# A nanobody interface on a response regulatory domain

The target, a response regulatory domain-containing protein from an unclassified Gemmatimonadota bacterium, poses a problem of mixed chemistry. Leucines and a proline lie among basic side chains and exposed backbone, so a binder must cover nonpolar surface while satisfying the polar groups around it.

Target sequence: MGKRVLLVTADLLFRSKLAAVVAAAGGEVTRDEATCDLAVLELPGPAADRVGELVRRRVPVLAFGSHVRPEALRAAREAGATAVPNSQVETRLRELLNG

Starting nanobody: QVQLVESGGGLVQPGGSLRLSCVDSRSIFSLNVVNWYRQAPGKERELVAALMQGGIAMYADSVKGRFTISRDNAKNTVYLQMRDLKPEDTAVYYCNLRVLSTKYPDPWGQGTQVTVSS

Folding the sequences together gives this model.
Amino acid sequence: MGKRVLLVTADLLFRSKLAAVVAAAGGEVTRDEATCDLAVLELPGPAADRVGELVRRRVPVLAFGSHVRPEALRAAREAGATAVPNSQVETRLRELLNG
Amino acid sequence: QVQLVESGGGLVQPGGSLRLSCVDSRSIFSLNVVNWYRQAPGKERELVAALMQGGIAMYADSVKGRFTISRDNAKNTVYLQMRDLKPEDTAVYYCNLRVLSTKYPDPWGQGTQVTVSS
């Protein structure tokens, strides 16, 4: 049974790499926040404001961003996300979907 | 395959406390949403508490302020601390994971009975 992953990133290389991880795990990328099983969100960005609502609906959130902006990562964690540096997002997504 | 084993249930007087434990054979609590459900005789199973991967806890209104979910990753254990127990808390309590992996279905424990009786 595949999982639907909301993927919000403006970076074309991250989009491509992360979509490949989702596909390899048998999931599919979606733009539909209402029906996703997992949200993967780039920081900073407009989706950062959505973390709290996703978590209240018990949707897991994986947020990623630059390690030189620790406050964005910390804020996402305080809102309930798992937040990792850019260099770790691919590995962490693979762990979550295969783990 | 993943096995979850609950323990800590029992008979307790109203106002008492119990701590339920759920032990995971594969050390996957941090990768998945962990839930405690309960089912009283003749009733539907209901969500009592959830612990998100990031550590945020959420509770049903009926138990908020009285129950606390927590995780000890070193012991591969999730707890449900129940305080100020009431007769309506009588149920079989189950731990469960909502998994993101496609390798196995959401695992459930066998359940542990909690009985609150004067």
């Amino acid at each position: 049974m595949g999982k639907r992953v909301l993927l919000v990133t403006a970076d074309l290389l991250f989009r491509s790499k992360l979509a490949a991880v989702v596909a390899a795990a048998g999931g599919e990328v979606t733009r539909d926040e209402a029906t996703c099983d997992l949200a993967v969100l780039e920081l900073p960005g407009p989706a950062a404001d959505r973390v709290g609502e996703l978590v209240r609906r018990r949707v897991p959130v994986l947020a990623f961003g630059s390690h030189v902006r620790p406050e964005a990562l910390r804020a996402a964690r305080e809102a309930g996300a798992t937040a990792v540096p850019n260099s770790q997002v691919e590995t962490r997504l693979r762990e979550l979907l295969n783990g | 395959q993943v096995q979850l084993v609950e323990s800590g249930g029992g008979l307790v007087q109203p106002g008492g406390s119990l701590r339920l434990s759920c032990v995971d054979s594969r050390s996957i609590f941090s990768l998945n949403v962990v839930n405690w459900y309960r089912q009283a005789p003749g009733k539907e199973r209901e969500l009592v508490a959830a612990l998100m991967q990031g550590g945020i806890a959420m509770y049903a209104d009926s138990v908020k302020g009285r129950f606390t979910i927590s995780r000890d990753n070193a012991k591969n254990t999730v707890y449900l601390q129940m305080r100020d127990l009431k007769p309506e808390d009588t149920a079989v309590y189950y731990c469960n994971l909502r998994v993101l992996s496609t390798k196995y279905p959401d695992p459930w424990g066998q359940g542990t009975q909690v009985t609150v009786s004067s």

Every structure here is computed, and every effect comes from comparing predicted interfaces rather than from measurement. Each candidate is built from and judged against the reference, the best design so far. Mutations are always in the binder, and numbering is sequential along each chain, without an antibody scheme.

## The target's chain ends and Arg58 loop

The first candidate, with phenylalanine in place of Leu31 and aspartate in place of Thr102, seems from the prediction to bind far more weakly than the reference. Originally, Leu31 in CDR1 rests on target Gly99, while Thr102 in CDR3 grazes the target's N-terminus, Ala25 and Leu97. The candidate has no reliable pose, and the effects of bulk and charge cannot be separated.

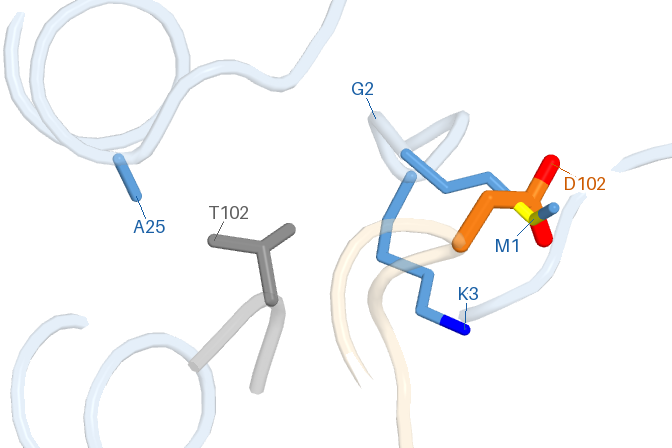
Aspartate in place of Thr102, laid onto the reference pose near target Met1, Gly2, Lys3 and Ala25, with the old side chain gray, the new one orange and target residues blue. Here and below, any dashes link polar atoms that lie close in one sampled model; only those that persist from model to model count as bonds in the text.

For tyrosine in place of Arg98, the computed verdict is greatly weakened binding. This CDR3 arginine lies against target Arg58 and hydrogen-bonds to its backbone despite their like charges. With tyrosine the docking becomes uncertain, suggesting that the bond outweighs the repulsion.

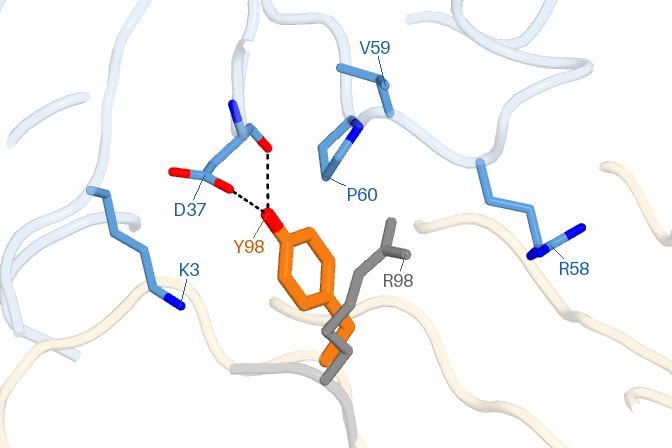
Tyrosine in place of Arg98, with target Asp37, Arg58 and Pro60.

Leucine in place of Gln53, with glutamate in place of Val99, is predicted to be highly detrimental. In the reference, Gln53 in CDR2 touches target Pro60, and the backbone of Val99 in CDR3 bonds to target Lys3. Although both replacements look chemically suited to those partners, no dependable pose emerges to explain the loss.

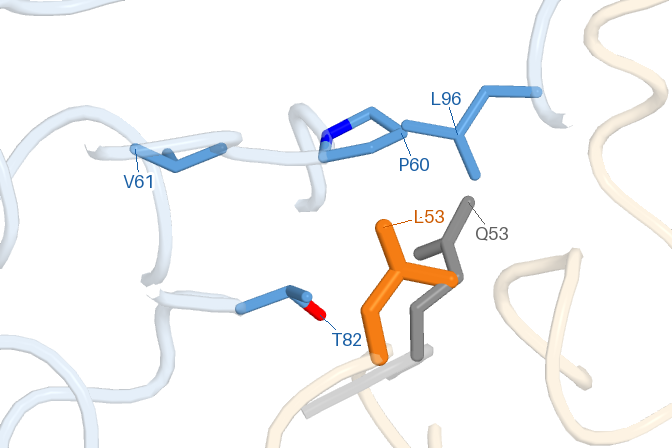
Leucine in place of Gln53, with target Pro60, Val61 and Thr82.

The binder with asparagine in place of Leu31 and leucine in place of Tyr104 is expected to bind far less avidly. Asn31 gives up the packing on target Gly99 and only brushes target Leu96, while Leu104 loses the tyrosine's faint contact with that glycine. Binder Lys103 also loses its bond to the backbone of target Asn98. New contacts from binder Ala50 and Thr102 apparently do not compensate.

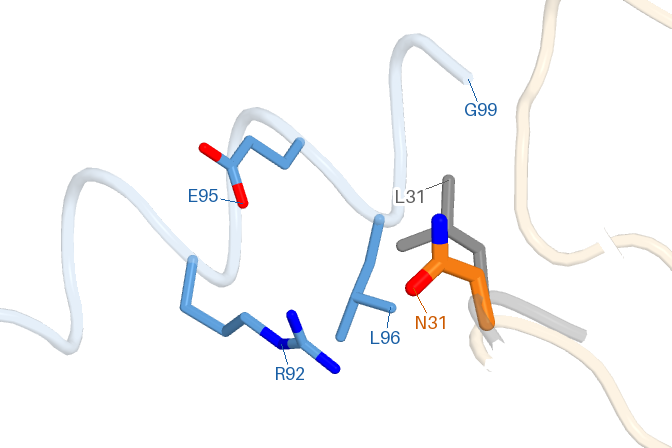
Asparagine in place of Leu31, with target Glu95, Leu96 and Gly99.

In our computational screen, valine in place of Ile56 leaves binding essentially unchanged, and isoleucine stays. Both CDR2 side chains cover target Val55 and Gly80, so the extra carbon appears dispensable. Binder Leu31 gains contact with target Glu95, and the Lys103 bond disappears again, so its loss alone is unlikely to explain the preceding result.

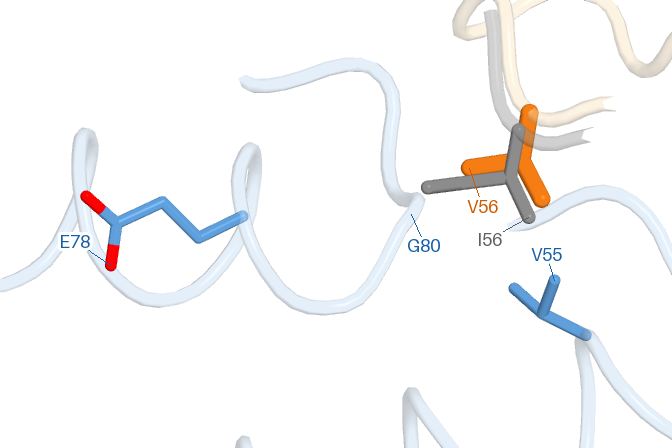
Valine in place of Ile56, with target Val55, Glu78 and Gly80.

The variant with phenylalanine in place of Arg98 appears, as modelled, to bind much less strongly. As with tyrosine, it cannot be placed with confidence. Either ring removes the repulsion from target Arg58, but presumably neither reproduces arginine's flexible reach and hydrogen bonding to the backbone.

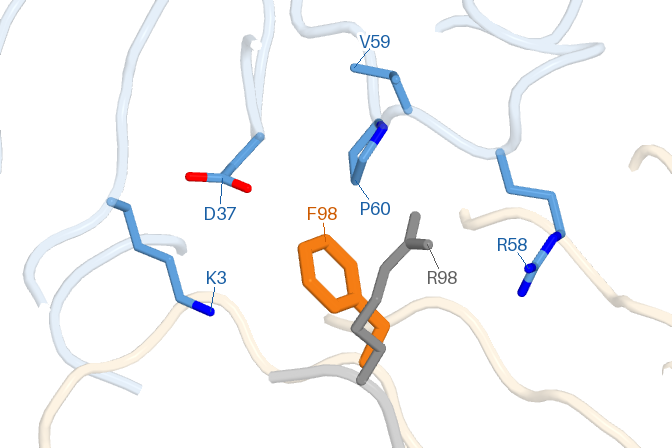
Phenylalanine in place of Arg98, with target Asp37, Arg58 and Pro60.

Arginine in place of Leu31 is called as a large loss in predicted binding. It keeps the packing on target Gly99 and even adds a hydrogen bond to that residue's backbone. The contacts do not explain this result, which shows that an added bond need not improve a design.

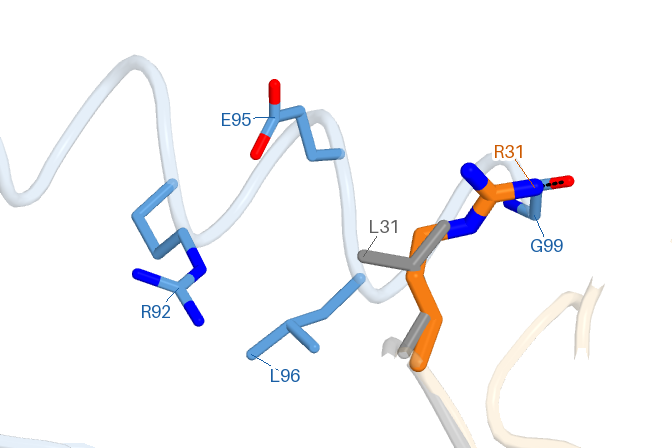
Arginine in place of Leu31, with target Arg92, Glu95, Leu96 and Gly99.

## CDR3 along the target's C-terminal helix

Valine in place of Ser101 is likely, by computation, to be very harmful to binding. The serine only skims target Lys3 and the stretch from Leu96 to Gly99, yet its replacement leaves the pose unresolved. A small polar side chain may suit this exposed backbone better than a branched, nonpolar one.

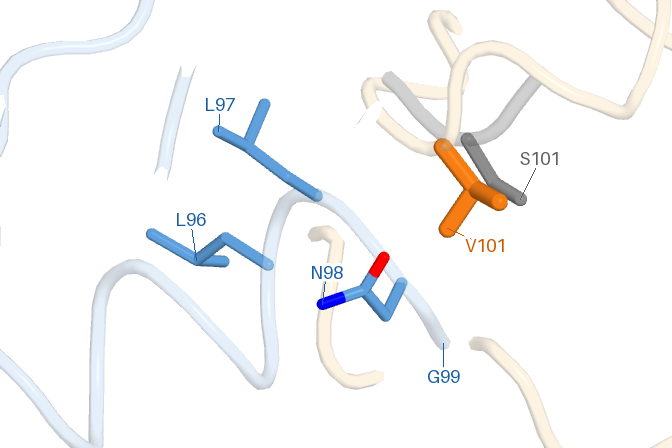
Valine in place of Ser101, with target Leu96, Leu97, Asn98 and Gly99.

The binder with methionine in place of Leu100 is expected to bind more avidly, and it becomes the reference. Both side chains occupy the hydrophobic patch of target Leu38, Pro60 and Leu96, but unbranched methionine may let the binder settle differently. Binder Val33 and Ala50 now meet target Arg58, and framework Tyr37 hydrogen-bonds to it. In exchange, binder Met52 leaves target Val59, and binder Ile56 leaves target Val55 and Gly80.

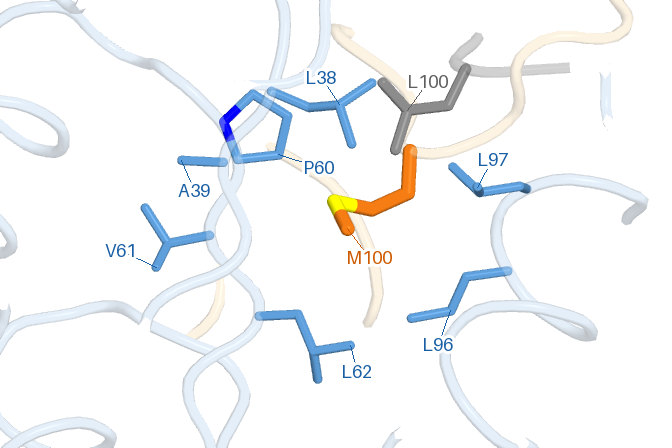
Methionine in place of Leu100, with target Leu38, Pro60, Leu62 and Leu96.

Glycine in place of both Arg98 and Ser101 is predicted to weaken binding sharply. In the new reference, Arg98 bonds to the backbone of target Arg57 and Arg58, and the Ser101 side chain to that of target Leu97 and Gly99. Removing both side chains forfeits these bonds and probably loosens CDR3, and no trustworthy pose is found.

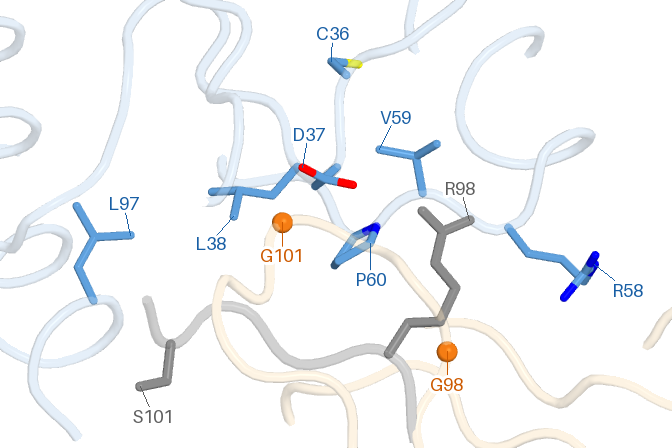
Glycine in place of Arg98 and Ser101, laid onto the reference pose near target Arg58, Pro60 and Leu97.

With serine in place of Met52 and leucine in place of Thr102, the candidate seems in the model to bind more strongly, and both mutations pass into the reference. Met52 lies on target Val55 and Arg58, whereas Ser52 bonds to the backbone of target Gly80, and binder Ile56 regains target Val55. Leu102 exchanges threonine's side-chain hydrogen bonds for packing on target Ala25, retaining contact with target Lys3 and the backbone pairing with target Leu97. Either mutation, or both, could supply the gain.

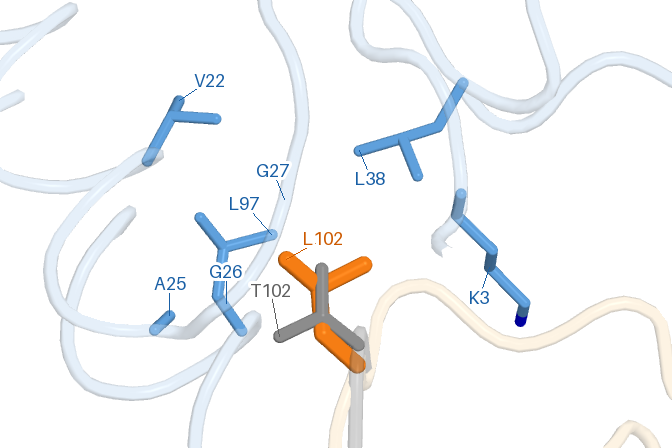
Leucine in place of Thr102, with target Lys3, Val22, Ala25 and Leu97.

For leucine in place of Met100 with valine in place of Leu102, the prediction is much weaker binding. The reference side chains cover the target's Leu38 patch and the surface around its Ala25 and Leu97. The replacements remain nonpolar but yield no credible pose, so shape may matter as much as hydrophobicity.

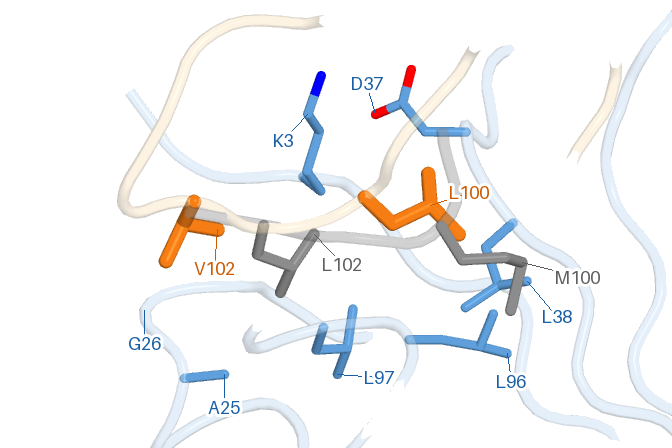
Leucine in place of Met100 and valine in place of Leu102, with target Lys3, Ala25, Leu38, Leu96 and Leu97.

## The target's Gly80 loop and the flanks of Lys3

Asparagine in place of Ser52 is predicted to be detrimental. It touches target Val55 and Gly80 but lacks serine's bond to the Gly80 backbone, and binder Ile56 loses target Ala79. Polarity alone seems insufficient, and the short hydroxyl side chain probably has the more suitable reach.

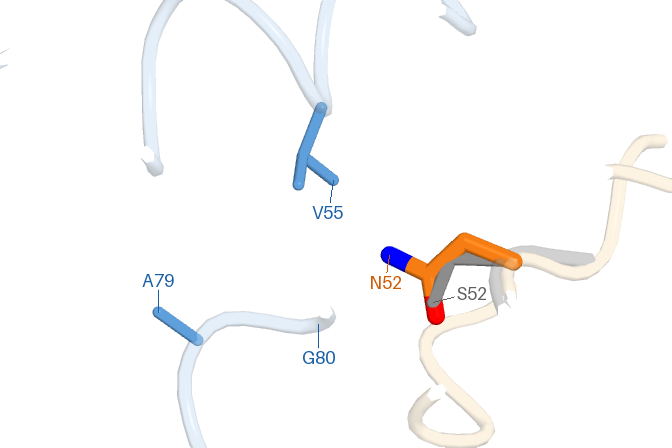
Asparagine in place of Ser52, with target Val55, Ala79 and Gly80.

The binder with arginine in place of Asp106 is expected to bind far less avidly. This CDR3 aspartate forms a salt bridge with target Lys3. Reversing its charge plausibly turns attraction into repulsion, although the candidate's pose is too uncertain to confirm it.

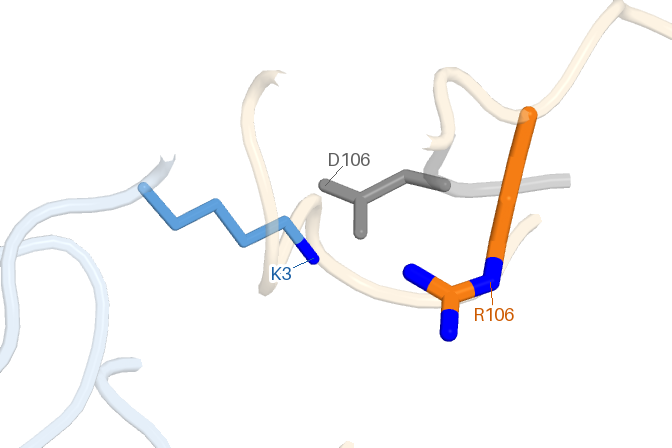
Arginine in place of Asp106, laid onto the reference pose beside target Lys3.

In the computed comparison, phenylalanine in place of Gly54 with threonine in place of Ser101 weakens binding greatly. The CDR2 ring spreads over target Arg77, Gly80, Ala81 and Thr82, but glycine's backbone pairing with target Gly80 is gone. Thr101 keeps serine's bonds to target Leu96, Leu97 and Gly99 while losing the one to target Lys3. Binder Leu31 also leaves target Leu96, and binder Lys103 loses its bond to target Ala25.

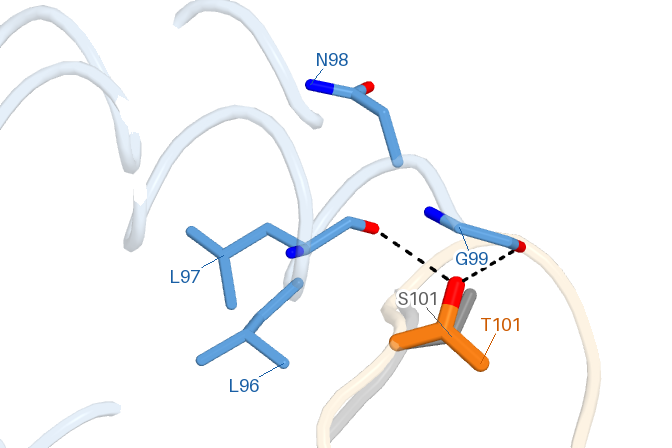
Threonine in place of Ser101, with target Leu96, Leu97, Asn98 and Gly99.

The variant with tyrosine in place of Gly54 and threonine in place of Lys103 appears, as predicted, to bind far more weakly. Tyrosine covers the same surface as phenylalanine and likewise loses the pairing with target Gly80. Thr103 trades lysine's bonds to target Ala25 and Asn98 for one to the target Gly99 backbone. The recurring loss at position 54 is suggestive, but neither ring is tested alone.

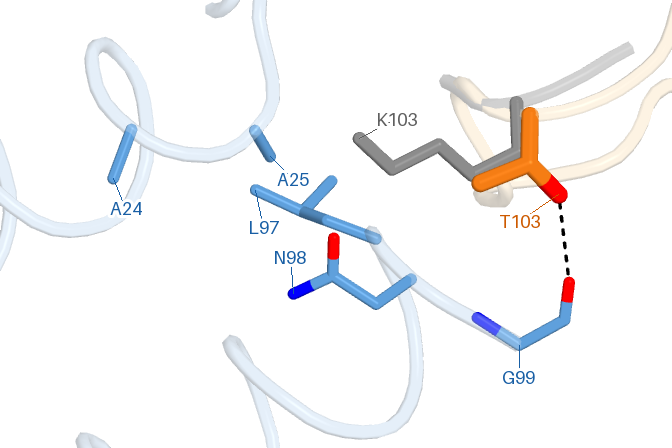
Threonine in place of Lys103, with target Ala25, Asn98 and Gly99.

Leucine in place of Met100, paired with isoleucine in place of Leu102, draws a prediction of severely weakened binding. Isoleucine matches leucine's size, yet no reliable pose shows it reproducing the packing on target Ala25 and Leu97. Since this candidate and its valine counterpart both revert position 100, the loss cannot be assigned to position 102.

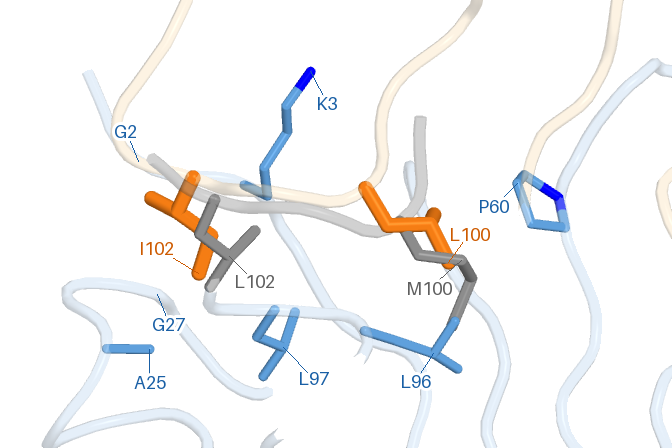
Leucine in place of Met100 and isoleucine in place of Leu102, with target Lys3, Ala25, Pro60, Leu96 and Leu97.

Proline in place of Gly54, with threonine in place of Asp106, is expected to be strongly detrimental. Proline restricts the backbone and lacks an amide hydrogen, which may prevent pairing with target Gly80, while threonine cannot form the salt bridge to target Lys3. The binder's placement is uncertain, and either change could be responsible.

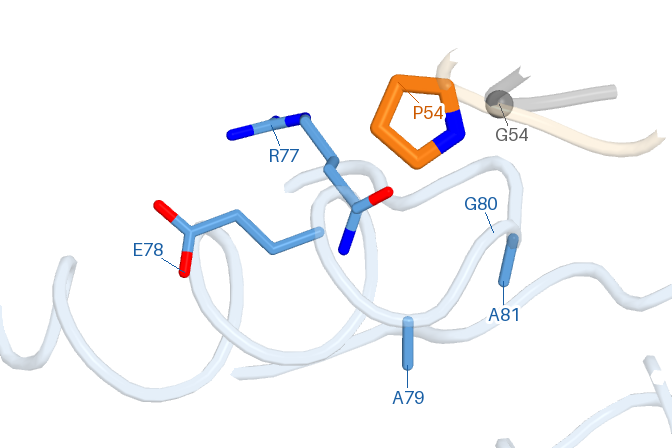
Proline in place of Gly54, laid onto the reference pose near target Arg77, Ala79, Gly80 and Ala81.

## What the target asks of a binder

The best design carries Ser52, Met100 and Leu102. Its modelled interface is confident, and its predicted binding is far better than that of the starting nanobody.

Final sequence: QVQLVESGGGLVQPGGSLRLSCVDSRSIFSLNVVNWYRQAPGKERELVAALSQGGIAMYADSVKGRFTISRDNAKNTVYLQMRDLKPEDTAVYYCNLRVMSLKYPDPWGQGTQVTVSS

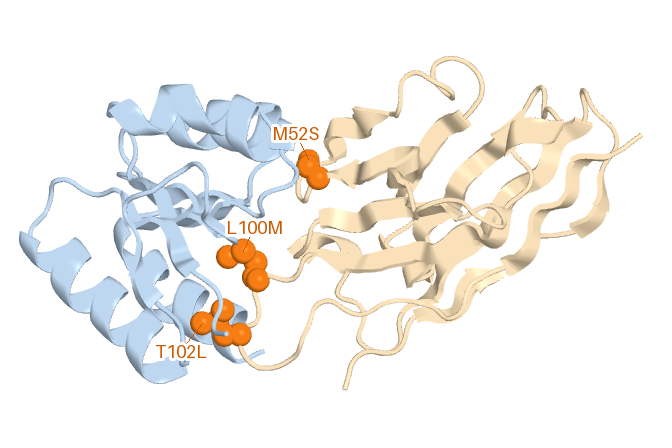
The final complex, with the target pale blue, the binder pale orange and the side chains that differ from the start as orange spheres.

The predictions favor a CDR3 that alternates polar anchors with nonpolar packing. Arg98 engages the backbone of target Arg57 and Arg58, flexible Met100 covers target Leu38, Pro60 and Leu96, and small Ser101 bonds to the target's C-terminal backbone. Leu102 lies against target Ala25 and Leu97, Lys103 bonds to target Ala25 and Asn98, and acidic Asp106 pairs with target Lys3.

In CDR2, they favor serine at 52 and, less certainly, glycine at 54, both bonding to the target Gly80 backbone, with isoleucine or valine at 56. Binder Asn35 and Tyr37 offer hydrogen bonds to target Arg58, and leucine remains preferred at binder position 31.

The models argue against aromatic rings at binder position 98, valine at 101, asparagine at 52 and arginine at 31 or 106. Rings at 54 are also suspect, though tested only alongside other mutations. Overall, they favor side chains that fill the hydrophobic patches while preserving hydrogen bonds to the target's exposed backbone.